Biochemist: Our target is the ribonuclease VapC from Gammaproteobacteria, possibly a single domain of it. VapC proteins are the toxin halves of toxin-antitoxin pairs.
Target sequence: MYLLDTNILSEVVRRHPDAGVVRRLGENTSASLFGSAVTRYELRYGAALRDDADDFWARIADQLLPLVTWVPVTQAVAERAGVLAASLRRQGRPCGSLDPLLAATALEAGLILVTRNTRHFEPVPGIAVENWFAAD
The binder is a minibinder of 64 residues.
Starting binder sequence: MTKEELAQIFKEELEKVDQEFAMISLLPYIIYARKSPEFTEKEKKEVMERFFDIFFDYLERKSQ

The predicted pose of the binder on its target:
């Protein structure tokens, strides 16, 4: 069961998607694929930056968002993310501002995090991480 | 529906879609192949590879 990061989901709507991402998404059923509310925020933000923002988002909402089960940022996830972020800071391990929320979601739900940025999550205890990009 | 008929339908669909969303068109064909009671396990793998090949050939044509 997989939690897909923004870079994996946004690959679906690229003109030349990575072959590894294509194959792994095709090999998995939508029942095994999850997305964080954090990722939904990032997808909405990226769409909002386009000149065709409203039309592009309508297509994303119709065709991309249904491919996964969306997981909320619960109180438990938020609290675990806070502890993770503090721990990573004390270790001198920089990560994206949203990365602790994504990691905490994966840990709380028992999901494998799929991301291009596997090094960002290496110091997170107990996390399972995969990179589906063939070009990496 | 035969695997050849389905492959032709997919090829025709790909010519009609926006390239940015073409991958989404692939997924129903992969799911159909995986779940079809008409195919042996060997045939399922062959049909899935056929759909991946059709999609990657499409992308290659679009990059020229």
């Amino acid at each position: 069961m997989y939690l897909l990061d923004t870079n994996i989901l946004s690959e679906v709507v690229r003109r030349h998607p990575d072959a590894g991402v294509v194959r792994r998404l095709g090999e998995n059923t939508s029942a095994s694929l999850f997305g964080s509310a954090v990722t939904r925020y990032e997808l909405r933000y990226g769409a909002a930056l386009r000149d065709d923002a409203d039309d592009f988002w309508a297509r994303i909402a119709d065709q991309l968002l249904p491919l996964v089960t969306w997981v909320p940022v619960t109180q438990a996830v938020a609290e675990r993310a806070g502890v993770l972020a503090a721990s990573l800071r004390r270790q001198g391990r920089p990560c994206g501002s949203l990365d602790p929320l994504l990691a905490a979601t994966a840990l709380e739900a028992g999901l494998i995090l799929v991301t291009r940025n596997t090094r960002h999550f290496e110091p997170v205890p107990g996390i399972a991480v995969e990179n589906w990009f063939a070009a990496d | 529906m035969t695997k050849e008929e389905l492959a032709q339908i997919f090829k025709e669909e790909l010519e009609k879609v926006d390239q940015e969303f073409a991958m989404i068109s692939l997924l129903p064909y992969i799911i159909y192949a995986r779940k079809s009671p008409e195919f042996t396990e060997k045939e399922k793998k062959e049909v899935m590879e056929r759909f991946f090949d059709i999609f990657f050939d499409y992308l290659e044509r679009k990059s020229q």
Where on the target does it sit?

Structural biologist: On a patch built mostly from two helical stretches of the target. One runs from V12 to S30, with a loop at R14 to P17 in its path, and the other from F56 to L67. The patch mixes oily residues such as V12, V22 and L25 with charged ones such as R15, R23, R59 and D62. The binder covers it with the loop around D18 to F21 and with its helices 2 and 3. Everything we say about structures and outcomes is computed by a structural model: likely, but not verified by experiment.

Biochemist: The first step combines M23L and I31E, both on helix 2, with S63A near the end of helix 3. What happens?

Structural biologist: It ranks better than the starting design and becomes the parent. L23 keeps the contacts M23 had, with the target's V12, P17, V22 and L25. I31 has no steady partner, while E31 lightly touches T29, and residue 63 stays at the edge of H16 either way. Elsewhere, L27 gains L25, E20 loses a salt bridge with the target's R50, and F21 loses F56. One possible reason for the gain is that I31E removes an oily side chain the target wasn't using, but the three edits can't be separated.

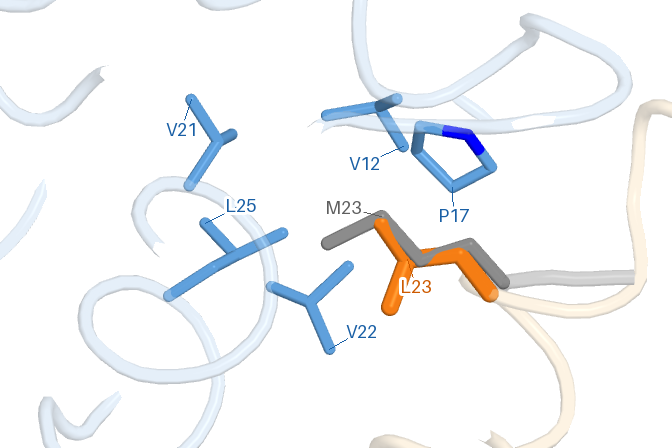
Close-up of M23L, with the old side chain in gray, the new one in orange and the target's V12, P17, V21, V22 and L25 in blue. Here and below, any dashes link polar atoms that lie close in one sampled model; the text goes by what most predictions agree on, which may be fewer bonds.

Biochemist: On that parent, the next step changes three helix 3 residues: M48R, F55Q and L59A.

Structural biologist: It ranks far worse, so the parent stays. In the parent, F55 packs against the target's P17 and V22, L59 also rests on P17, and M48 grazes G26. With the edits, the model can't place the interface reliably, so there are no new contacts to read. F55Q and L59A both take oily bulk away from P17, which probably hurts, though M48R may contribute too.

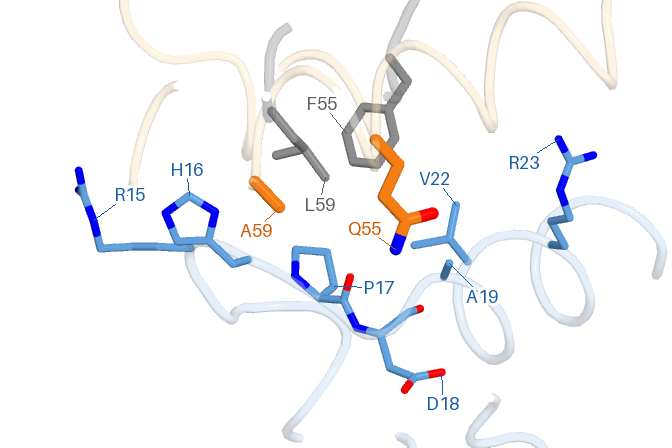
Close-up of F55Q and L59A laid onto the earlier design's pose, with the target's R15, H16, P17, D18, A19, V22 and R23.

Biochemist: Next come E20W in the loop and F56Q on helix 3.

Structural biologist: That pair ranks far worse, and the parent is kept. E20 forms a salt bridge with the target's R15 and lies against it, while F56 packs on A19, V22 and R23. The edited version has no dependable pose. Tryptophan has no charge to offer R15, and glutamine gives up an aromatic ring, so either loss could matter.

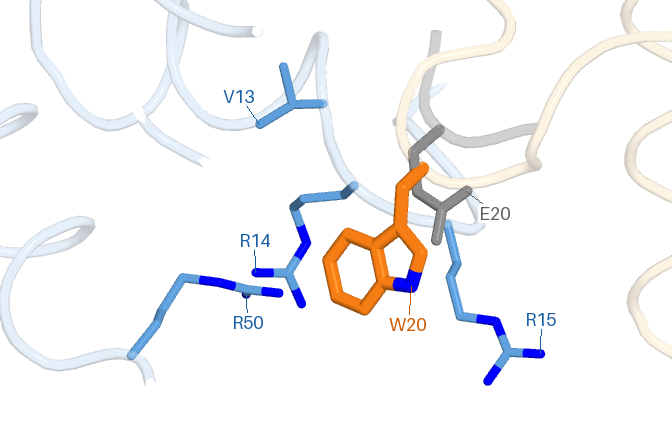
Close-up of E20W, with the target's V13, R14, R15 and R50.

Biochemist: What about three edits on helix 2: L23H, E31I and R34K?

Structural biologist: This also ranks far worse, and the parent doesn't change. L23 sits among V12, P17, V22 and L25. E31 only brushes T29, and R34 hydrogen-bonds to the backbone of G26 while packing on T29. The new arrangement can't be placed with confidence. E31I merely restores the starting residue, so it's unlikely to explain so large a drop. A more polar histidine in an oily pocket is a likelier problem, but R34K could share the blame.

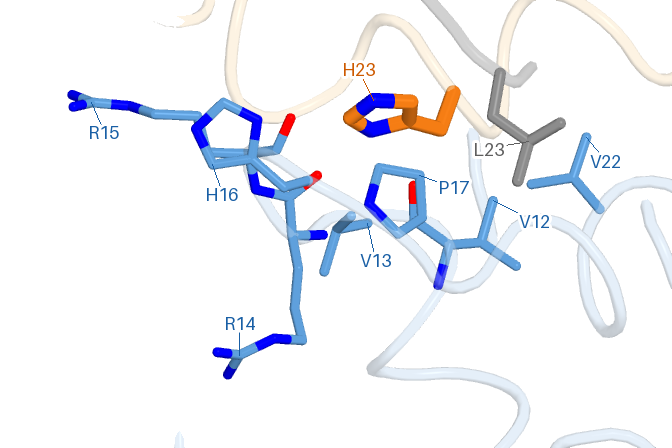
Close-up of L23H, with the target's V12, V13, R14, R15, H16, P17 and V22.

Biochemist: Then E20S in the loop, with L26E and R34G on helix 2.

Structural biologist: Far worse again in the ranking, with the parent retained. E20 holds its salt bridge with R15, R34 its hydrogen bond to the G26 backbone, and L26 has only slight contact with V22. The model finds no trustworthy pose for the variant. Serine and glycine both remove a charge that the parent uses at the interface, a plausible cause that these grouped edits can't prove.

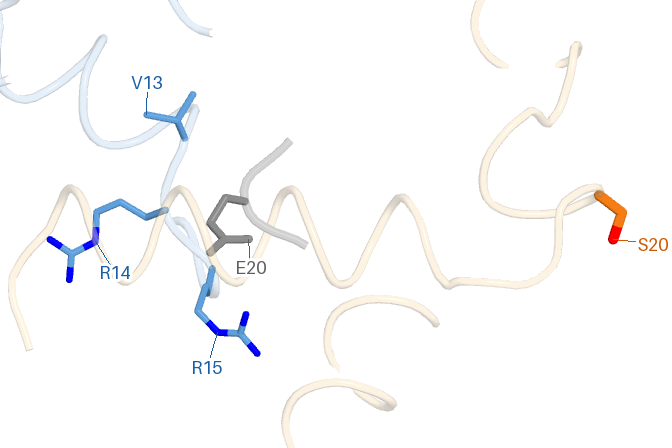
Close-up of E20S laid onto the earlier design's pose, with the target's V13, R14 and R15.

Biochemist: The next step pairs E20D with two helix 3 edits, F52P and F56E.

Structural biologist: It ranks far worse than the parent, which remains in place. F52 packs on V22, R23 and G26, beside F56 on A19, V22 and R23, and E20 pairs with R15. None of the replacements can be placed reliably. E20D at least keeps the negative charge. F52P looks more disruptive, since proline tends to break a helix, but F56E also puts a charge where a ring was.

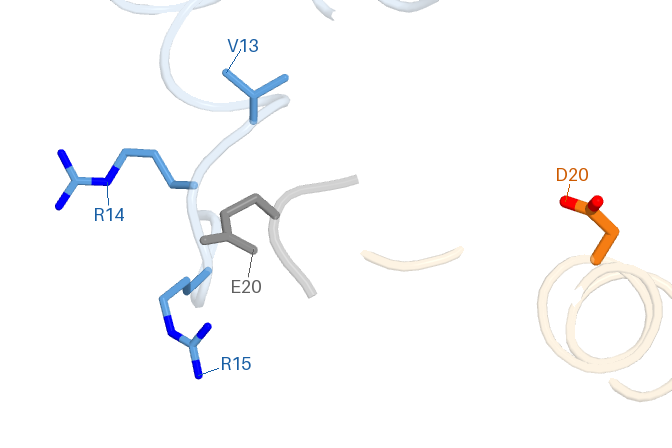
Close-up of E20D laid onto the earlier design's pose, with the target's V13, R14 and R15.

Biochemist: Now F21Q in the loop, with L59M and A63R on helix 3.

Structural biologist: The result ranks far worse, so the parent carries on. F21 packs against the target's V13, R59 and Q63, L59 rests on P17, and A63 just reaches H16. The variant's binding pose is too uncertain to interpret. Glutamine lacks the aromatic face of F21, which may be the main loss, as L59M stays oily. A63R can't be ruled out.

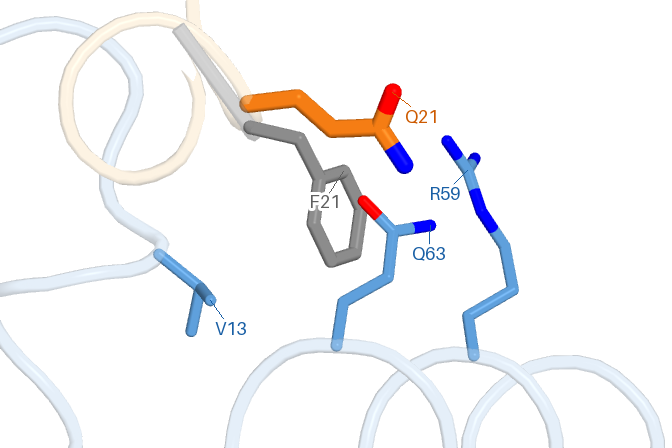
Close-up of F21Q laid onto the earlier design's pose, with the target's V13, R59 and Q63.

Biochemist: Two conservative edits on helix 2 follow: L23I and I24V.

Structural biologist: They rank worse, though not drastically so, and the parent stays. This time the contacts are readable. I23 keeps V12 and V22 but loses P17 and L25. V24 keeps Q63 but loses V12 and L64. F21 gains a backbone-to-backbone hydrogen bond with V12 and packs on F56, which doesn't make up the difference. The likely lesson is that shape counts as well as oiliness: isoleucine branches differently from leucine, and valine is smaller than isoleucine.

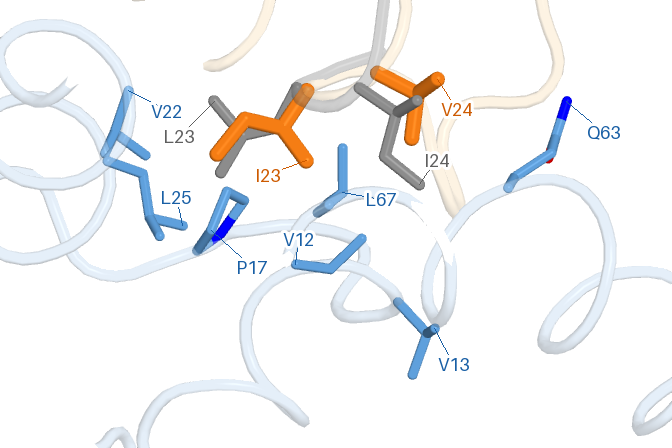
Close-up of L23I and I24V, with the target's V12, V13, P17, V22, L25, Q63 and L67.

Biochemist: Next, S25A on helix 2 and D57E on helix 3.

Structural biologist: This ranks better and becomes the new parent. Neither residue has a steady target contact before or after, and the one listed change is a loss: R34 no longer packs on T29. The contacts therefore don't explain the gain. Alanine generally suits a helix better than serine does, so a steadier binder is one possibility.

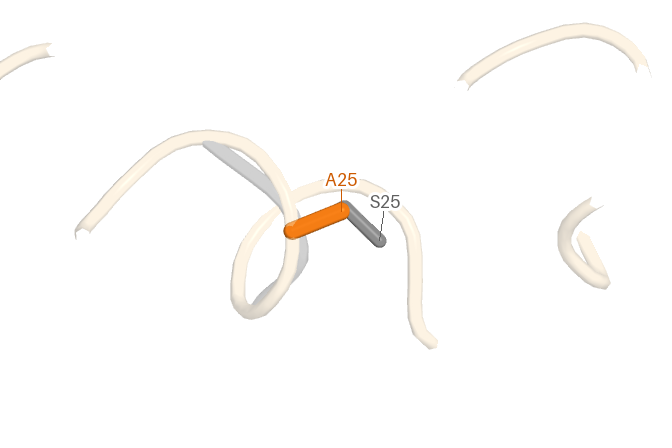
Close-up of S25A, where no target residue is close enough to be drawn.

Biochemist: With both of those in place, the following step makes D18E in the loop, plus F52E and F56M on helix 3.

Structural biologist: It ranks far worse, and the parent holds. D18 forms a salt bridge with the target's R59, F52 packs on V22, R23 and G26, and F56 on A19 and V22. After the edits there's no reliable placement. D18E preserves the charge, so the likelier trouble is on helix 3, where both aromatic rings disappear and one gives way to a charge.

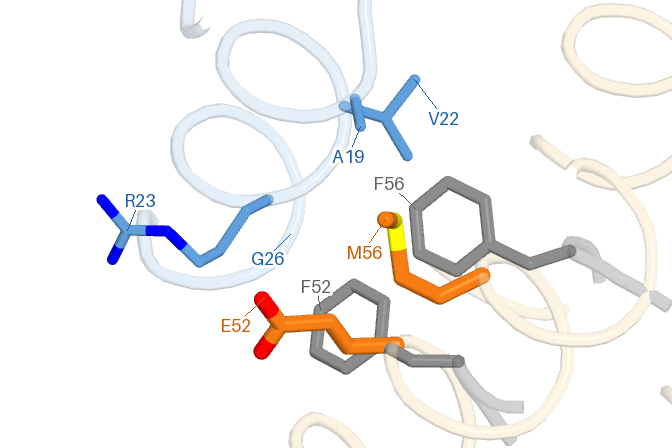
Close-up of F52E and F56M, with the target's A19, V22, R23 and G26.

Biochemist: Then E13K on helix 1 and P28R on helix 2.

Structural biologist: That ranks better, and it's the parent from here on. Residue 13 doesn't touch the target in either form. P28 has no steady contact, whereas R28 comes lightly against D62 and Q63. R34 packs on T29 again, while L23 loses L25 and L27 loses L67. A positive arginine near the negative D62 is a reasonable explanation, though no salt bridge is predicted and E13K may also help.

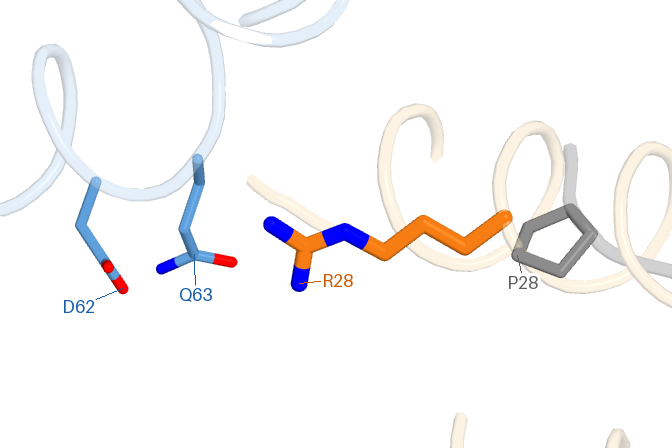
Close-up of P28R, with the target's D62 and Q63.

Biochemist: On this parent, what do R34Q and F56W do?

Structural biologist: They rank about the same, so the parent is kept. Q34 loses the hydrogen bond to the G26 backbone and only skims T29. W56 keeps A19 and V22 and adds H16. Around them, L27 regains L67 and R28 hydrogen-bonds to Q63, but L59 loses P17. The gains and losses may simply cancel. It does suggest that a larger aromatic can fit at 56.

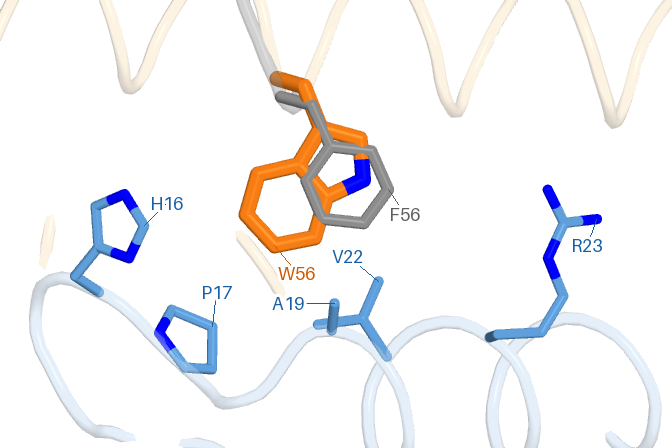
Close-up of F56W, with the target's H16, P17, A19, V22 and R23.

Biochemist: Another step at 56 uses F56L, together with K62S and A63S, all on helix 3.

Structural biologist: It ranks worse, and the parent stands. L56 has no steady contact, where F56 packs on A19 and V22. Residues 62 and 63 touch H16 faintly before and after. Leucine is oily but smaller than phenylalanine and has no ring, so F56L is the likeliest source of the drop, though it isn't isolated.

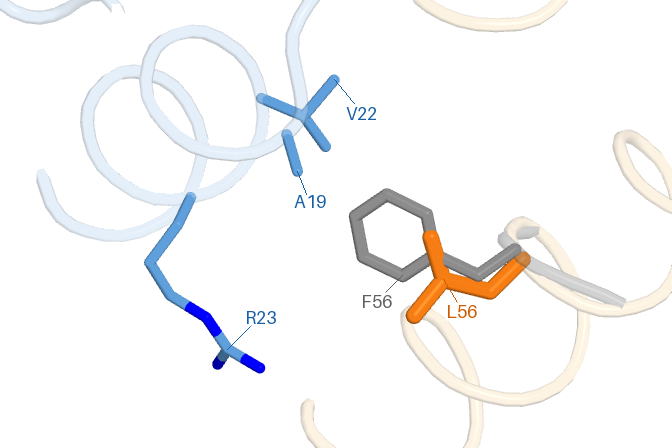
Close-up of F56L, with the target's A19, V22 and R23.

Biochemist: Now Q19D and P37K, both in loops.

Structural biologist: This one ranks worse too, leaving the parent as it was. Q19 hydrogen-bonds to R15, to the R15 backbone and to H16, and packs on R15. D19 has only faint contact with R14 and R15. E20 also switches its salt bridge from R15 to the target's R50. Residue 37 touches nothing steadily in either form. Aspartate is shorter than glutamine, which may be why its charge doesn't make up for the lost hydrogen bonds.

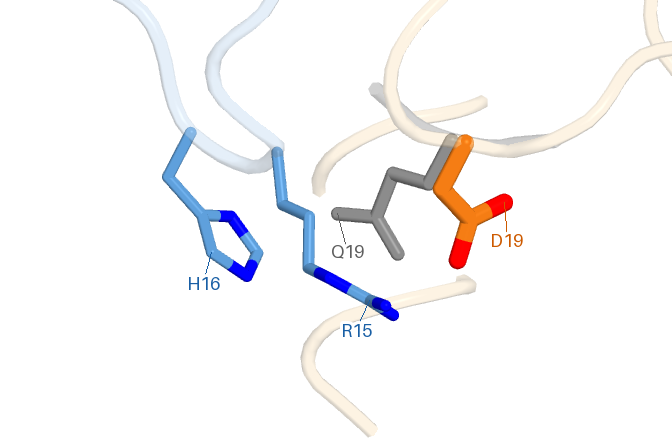
Close-up of Q19D, with the target's R15 and H16.

Biochemist: Next, E20Q in the loop with L23W on helix 2.

Structural biologist: It ranks far worse, and the parent remains. E20 pairs with R15, and L23 packs on V12, P17 and V22. The variant's pose can't be trusted. Glutamine is close to glutamate in size but uncharged, so it can't keep the salt bridge, and tryptophan may be too big for the pocket that holds L23. The step doesn't say which matters more.

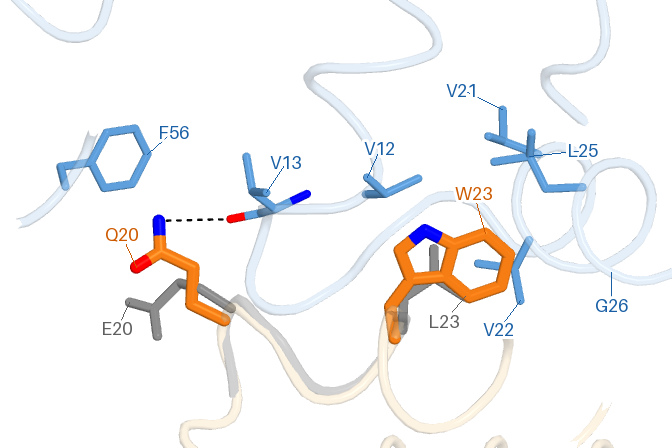
Close-up of L23W and E20Q, with the target's V12, V13, V21, V22, L25, G26 and F56.

Biochemist: And R34F on helix 2 with E49Q on helix 3?

Structural biologist: Far worse in the ranking, with no change of parent. R34 hydrogen-bonds to the G26 backbone and packs on T29, while E49 makes a salt bridge with the target's R23. The edited interface can't be placed reliably. Both edits remove a charge, and E49Q in particular can't keep its salt bridge, so that's a fair suspect.

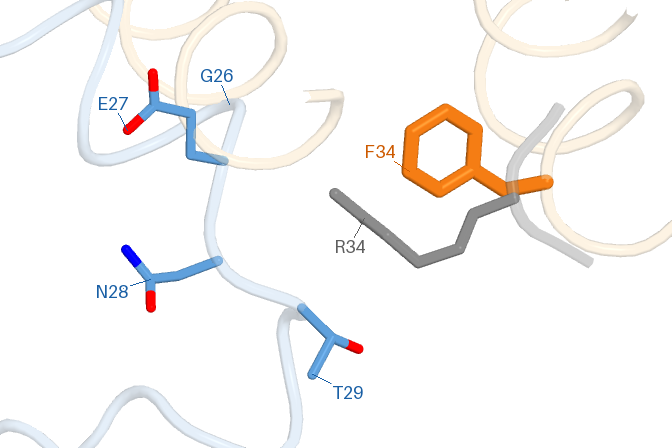
Close-up of R34F laid onto the earlier design's pose, with the target's G26, E27, N28 and T29.

Biochemist: The next step is E20D in the loop, plus L23Q and L26M on helix 2.

Structural biologist: It ranks far worse, and the parent is unchanged. Here the contacts can be read. D20 still packs on R15 and keeps its salt bridge, and M26 touches V22 as lightly as L26 did. Q23 hydrogen-bonds to the backbone of E11 and V12 but packs only on V22, losing V12 and P17. Q19 also loses H16, while M48 gains E27. A polar side chain in an oily pocket is the likeliest cause, even with new hydrogen bonds.

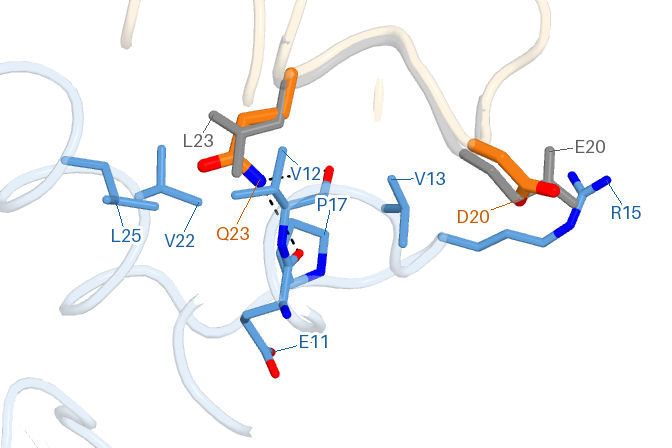
Close-up of L23Q and E20D, with the target's E11, V12, V13, R15, P17, V22 and L25.

Biochemist: So which design comes out on top?

Structural biologist: The parent set by E13K+P28R, which also carries M23L, I31E, S63A, S25A and D57E. It ranks far better than the starting design, and its predicted interface is confident.
Best binder sequence: MTKEELAQIFKEKLEKVDQEFALIALLRYIEYARKSPEFTEKEKKEVMERFFDIFFEYLERKAQ

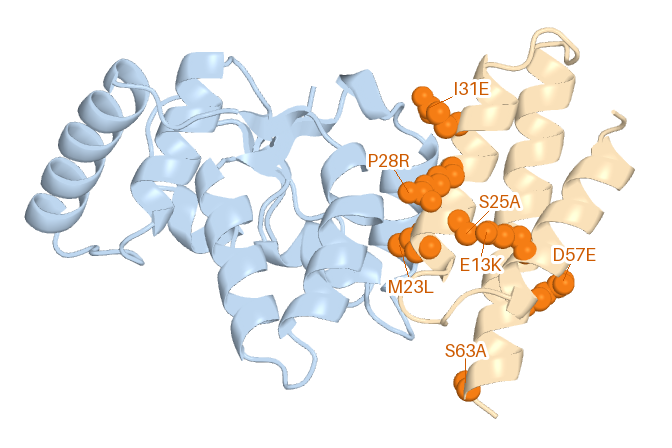
The whole final complex, with the target in pale blue, the binder in pale orange and the side chains that differ from the start as orange spheres.

Biochemist: What does this target want from a binder, then?

Structural biologist: The predictions favor an oily core framed by matched charges. At 23, leucine suits V12, P17 and V22; isoleucine, histidine, tryptophan and glutamine all appear in steps that rank worse. Isoleucine at 24 and phenylalanine at 21, 52 and 55 also look valuable, as does leucine at 59. Position 56 seems to want an aromatic: tryptophan holds level, while steps with leucine, methionine, glutamine or glutamate fall.

Around that core, keep acids at 18, 20 and 49 to face the target's R59, R15 and R23. Keep glutamine at 19 for R15 and H16. Arginine at 34 is a sensible default, although glutamine there is tolerated alongside F56W.

Biochemist: And what should a designer avoid?

Structural biologist: Polar or charged side chains in the oily core, proline within helix 3, and uncharged replacements for the acids. Most of those edits came in groups, so each position's share remains uncertain. Gains came instead from positions with little or no target contact, such as 13, 25, 28, 31 and 57. The predictions favor leaving the core alone and tuning its surroundings.